Substitutions in a minibinder directed at a DinB family protein

The target is a DinB family protein from Bacillaceae.

Target sequence: MLEIEYEWVKKTRQILLDQCKELNEDDFTKEFEFGFQSIRDSLVHVAGCYHAWLGSFVLSKTSSPLLTKEVIQTMQVGDIDRYFQEADRYVEEVIESFTDTFDELIEKEPSWKANGQVIGKTPRQLLIHSITHEFHHKGQIVIMLRLLGYTPENTDILVLE

Starting minibinder sequence: GLTEEEEEEEEELLKEAAEAEDELSEAEDKLSMEGFTSKEAFEAFEDAADDLEDLVEKGVKLGYKKMIEYNEGFEAYKEFIKLVKLLYLRSQR

This is the structural model for those sequences.
Amino acid sequence: MLEIEYEWVKKTRQILLDQCKELNEDDFTKEFEFGFQSIRDSLVHVAGCYHAWLGSFVLSKTSSPLLTKEVIQTMQVGDIDRYFQEADRYVEEVIESFTDTFDELIEKEPSWKANGQVIGKTPRQLLIHSITHEFHHKGQIVIMLRLLGYTPENTDILVLE
Amino acid sequence: GLTEEEEEEEEELLKEAAEAEDELSEAEDKLSMEGFTSKEAFEAFEDAADDLEDLVEKGVKLGYKKMIEYNEGFEAYKEFIKLVKLLYLRSQR
């Protein structure tokens, strides 16, 4: 297992989600001119990575892991929280069920990609990728909050210890 | 407060920071999908991290409000950078 405990990832995310519940709609959905997504889109993108790589590729629990643009445009923080809760179930199932095969290649075509190419990845690679992907976008969201004039809550893993 | 020229420079610095963030993400994606073992990908990541930190420092030194706000949120982004470095170093043991 990684040195990173998934419970720490969930705790830092919950701090951020709780703060996002206080945003007005304009701030929650503001798209930044400089290539940043909105806070809403960034949160959905984070959860979608877990759905895609763990829910679909590793677990084969869904063939349509990502949400459409039309669905995303209607989502509030509560909807995103539920999307994350399902992602967490995928992550926890991978951690619990793939102990003996955590480093074994899975070779298949990702269900959500248009090009249809077969790729080989291990559950370990995909779990680590999904977690670092979340940390990257958490950093971006905290920056967006500052640019919008909010004081972000401290989401540093060290504070949680 | 800012002149039109200063507003343009501030916006350009934010754009450059966003581009550096994308470069960091691309280098990390390559690292994570290969198990954090590629020295070349890690060196690209380090270079992009240094560039981003330099851009932020420049904007703060120039007194640009949006860059100061960016920097105040940048500590969470530094957590991401530290995590990637830790994972790479662990893979080399």

All structures and effects on binding described here come from a structure prediction model, not from experiments at the bench.

Round 1 applies Y70→F/E79→P to the starting design, which serves as the parent (the best design so far), and the variant ranks far worse. In the parent's third helix, Y70 rests on target I143, while E79 forms a salt bridge with target K138 and a hydrogen bond to the backbone of I157. The variant cannot be placed reliably on the target. Proline may distort the helix, although its effect is not separated from the loss of the tyrosine hydroxyl.

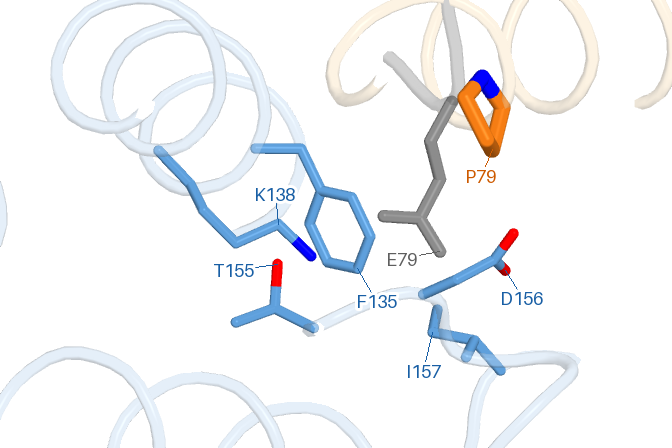
E79→P overlaid on the parent's pose, with the old side chain in gray, the new one in orange and target residues, including K138, D156 and I157, in blue. The close-ups each come from a single predicted structure, whose polar contacts are dashed; the description keeps to bonds found in a majority of the models.

In round 2, G73→E/E79→K makes the design much less likely to bind, by the model. Binder G73 only grazes target G139, V142, I143 and R146, and the variant has no dependable binding mode. Glutamate may not fit where glycine lies so near the target helix, but this round cannot distinguish that from the charge reversal at position 79.

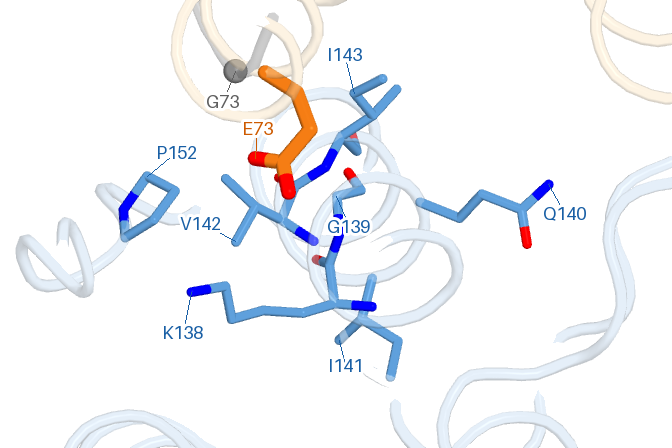
G73→E on the parent's pose, with target G139, V142 and I143.

Round 3, E11→K/E72→Y, is predicted to diminish binding sharply. In the first helix, E11 sits near the like charge of target E33; in the third, E72 forms a salt bridge with target R146. The substitutions would remove a repulsion and an attraction together, and without a trustworthy complex the cause remains open.

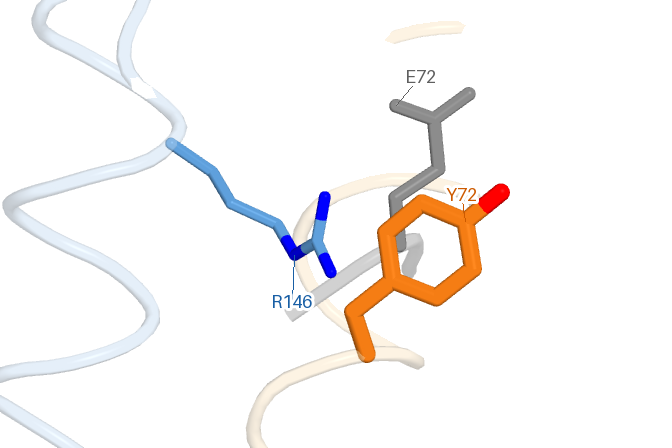
E72→Y beside target R146.

With K66→L/L83→M, round 4 ranks far worse. In the parent's third helix, K66 brushes target L147 and L83 lies against target T132 and F135. The model finds no convincing arrangement for the variant, and these modest contacts do not explain so large a drop.

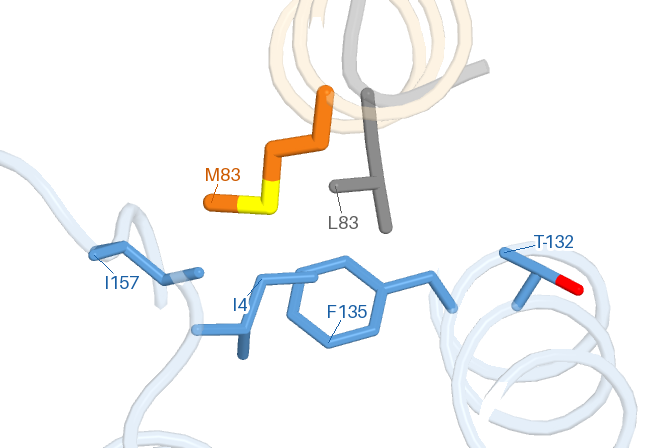
L83→M on the parent's pose, with target T132, F135 and I157.

Round 5 tests F80→T alone, and the design is far less likely to bind, by the model. The ring of binder F80 covers target T132, F135 and H136, and with threonine the binder's placement becomes uncertain. A small polar side chain probably cannot supply the packing this patch needs.

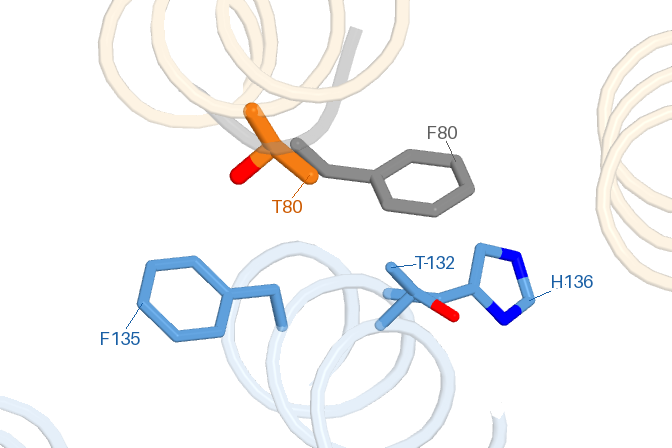
F80→T on the parent's pose, with target T132, F135 and H136.

In round 6, G73→Q/E79→R is predicted to diminish binding greatly, and no reliable complex emerges. As in round 2, a long side chain replaces the glycine facing target V142 and I143, and a positive charge replaces the partner of target K138. The two effects remain confounded.

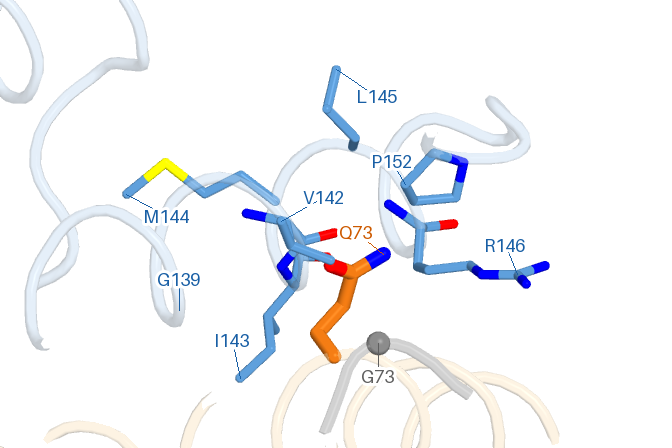
G73→Q on the parent's pose, with target G139, V142, I143 and R146.

Round 7 makes the single substitution G73→S, which ranks far worse. Even serine, opposite target V142 and I143, leaves the model unable to settle on a pose. The likely reading is that the helices approach too closely here to admit a side chain, which could also account for rounds 2 and 6.

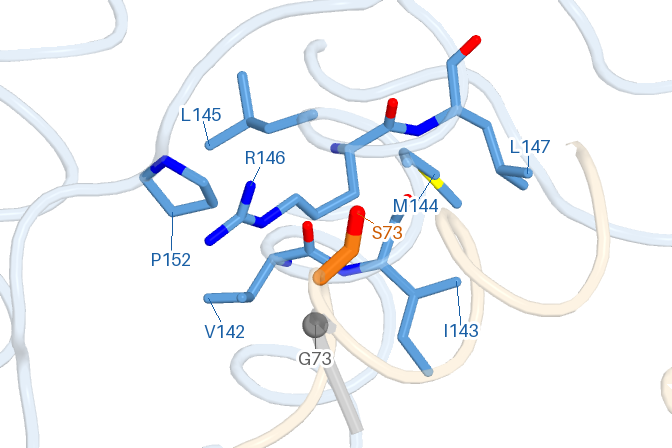
G73→S on the parent's pose, with target V142, I143 and R146.

The round 8 variant, F80→R/L87→F, is much less likely to bind, by the model. It puts a charge where F80 meets target T132, F135 and H136, and enlarges binder L87, which only skims target I128 and T132. No credible pose results. Losing the ring at position 80 may be sufficient, given round 5.

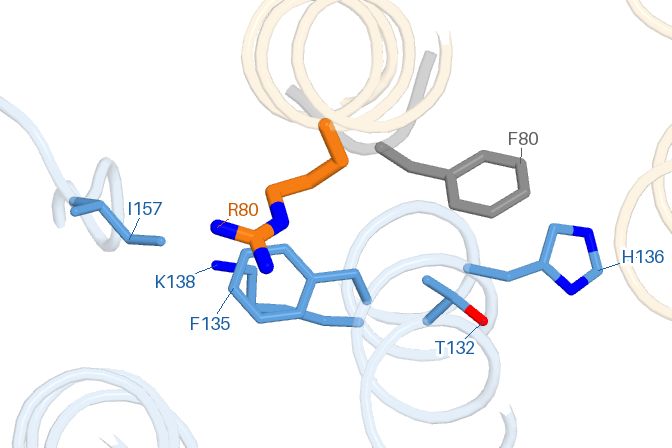
F80→R on the parent's pose, with target T132, F135 and H136.

Round 9, A17→L/Y77→Q, is predicted to boost binding and becomes the parent. Binder position 17, in the first helix, has no persistent target contact before or after. Y77 hydrogen-bonds to target H136 and packs against H136, G139, Q140 and I143, whereas Q77 keeps only G139. Elsewhere, binder E21 gains a hydrogen bond to target H136, and Y70 reaches target F34. A slimmer residue at 77 may let its neighbours settle, or leucine may stabilize the binder internally; neither is tested alone.

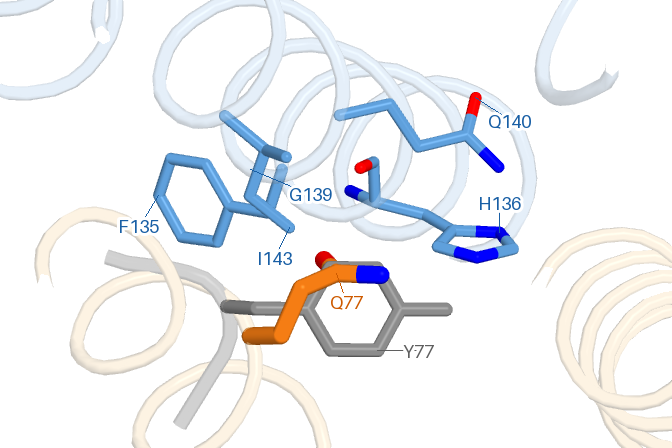
Y77→Q with target H136, G139, Q140 and I143.

In round 10, A18→N/F74→W ranks far worse than this new parent. Binder A18 touches E33 and F34 in a target loop; N18 retains only F34, and binder E21 loses its contact with that ring. Position 74 makes only glancing contact with target I143 either way. These small shifts hardly explain the result, though asparagine's low helix propensity or tryptophan's bulk could strain the binder's fold.

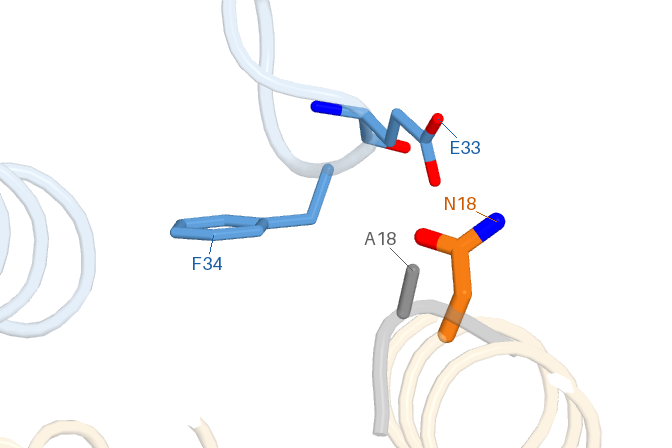
A18→N with target E33 and F34.

Round 11 introduces E21→Q, which is more likely to bind, by the model, and is carried forward. Q21 still lies against target F34 but gives up the glutamate's hydrogen bonds to H136 and Q140. Binder L24 now meets target H136, S25 hydrogen-bonds to target Q140, and E69 packs against target R146, while Y70 leaves target F34. The site seems to prefer a neutral amide, perhaps because partly burying a charge costs more than its hydrogen bonds repay.

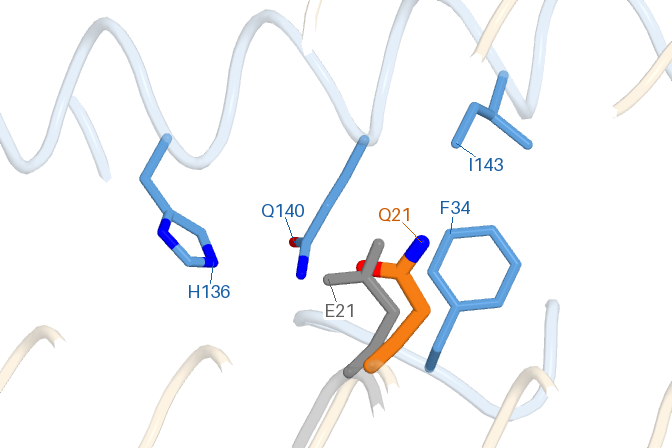
E21→Q with target F34, H136 and Q140.

For round 12, E28→D/F36→I is predicted to diminish binding. The shorter D28 hydrogen-bonds to target H136 instead of T132, while binder L24 loses its packing on H136 and S25 its hydrogen bonds to H136 and Q140. In the binder's loop, F36 rests on target I128 and T132, but I36 makes no lasting contact. Either change could outweigh the contacts gained elsewhere, such as that of L83 with target T132.

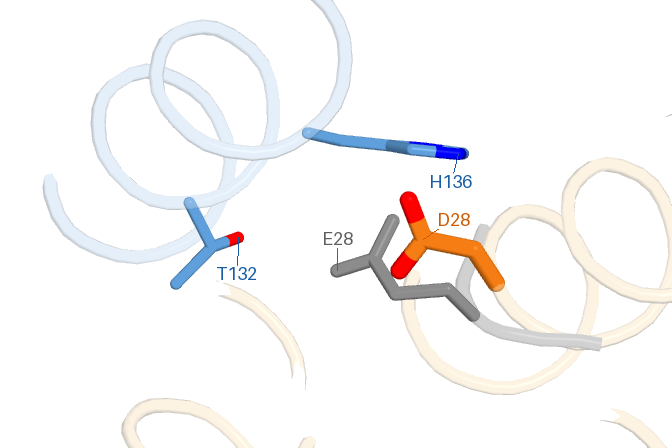
E28→D with target T132 and H136.

Round 13 tries E79→K by itself, and it ranks about the same, so the parent is retained. Lysine turns a repulsion with target D156 into a salt bridge, but binder E69 loses its own bridge to target R146, and the two may offset each other. This tolerance, albeit in a later parent, further implicates position 73 in round 2.

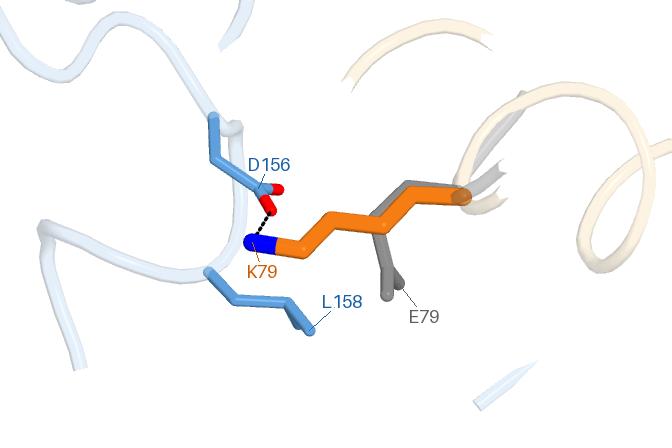
E79→K with target D156 and L158.

In round 14, E28→F/E69→T is predicted to boost binding, and both substitutions pass into the parent. F28 trades a hydrogen bond to target T132 for packing against T132 and H133. T69 gives up the salt bridge with target R146 but stays against that residue and adds L147. Both exchange a charged group for more packing, which may suit these surfaces, although their shares of the gain are unknown.

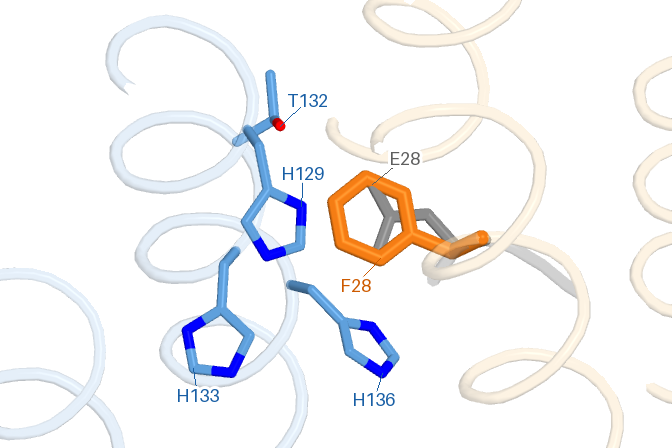
E28→F with target H129, T132, H133 and H136.

The round 15 pair, E72→K/A76→Y, leaves predicted binding essentially unchanged and is not kept. K72 lies against target R146 as E72 does. Whereas A76 touches only target V142, Y76 also reaches K138, G139, T155 and I157, hydrogen-bonding to K138. Meanwhile, binder L14 and A18 lose target F34. That loss, or the positive charge beside R146, may cancel the added packing.

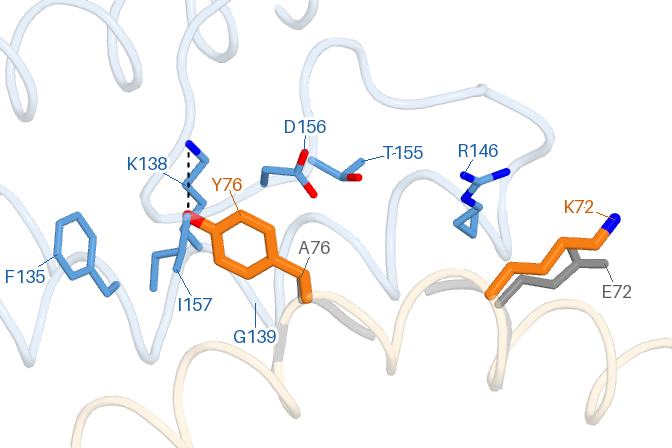
E72→K/A76→Y with target K138, G139, R146, T155 and I157.

Round 16, F28→E/E72→F, ranks worse. The restored E28 hydrogen-bonds to target T132 and touches H136, but lacks the ring's packing on T132 and H133. F72 remains against target R146. The result agrees with round 14 in suggesting a preference for phenylalanine at 28, though a second substitution is again present.

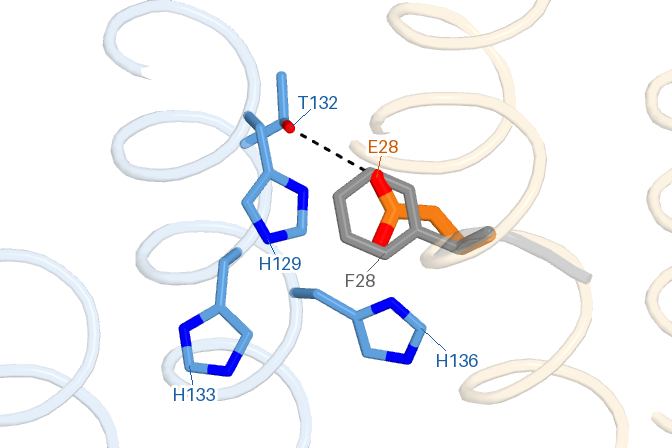
F28→E with target T132, H133 and H136.

The best design overall is that of round 14, carrying A17→L/E21→Q/E28→F/E69→T/Y77→Q. It ranks far better than the starting design, and its interface is predicted with confidence.

Final sequence: GLTEEEEEEEEELLKELAEAQDELSEAFDKLSMEGFTSKEAFEAFEDAADDLEDLVEKGVKLGYKKMITYNEGFEAQKEFIKLVKLLYLRSQR

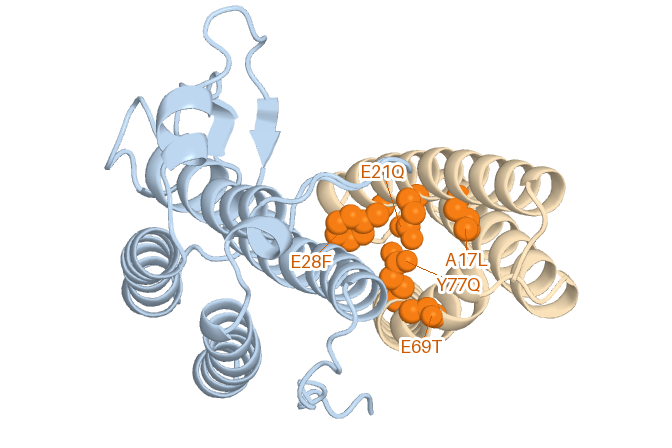
The final complex, with the target in pale blue, the binder in pale orange and side chains that differ from the start as orange spheres.

Against this target, the predictions favor a binder that lays two helices along the helical surface running from H129 to L147. The clearest preferences, each supported by a single substitution, are glycine at binder position 73 opposite target V142 and I143, a large hydrophobic ring at 80 over target T132, F135 and H136, and a neutral amide rather than an acid at 21 near target Q140. Paired substitutions give weaker support to phenylalanine at 28, threonine at 69, glutamine at 77 and leucine at 17, and to keeping binder A18 and F36. Binder L14 on target F34, S32 on target H129, and M33 among target W53, K121, L126 and H129 also form the modelled interface, but are never varied.

The predictions disfavor adding a side chain at 73 or placing a small polar or charged residue at 80, and, less certainly, proline within the third helix. A new salt bridge at 79 or a larger residue at 76 brings no net predicted gain in the variants tried, so close fit appears to matter more here than simply adding contacts.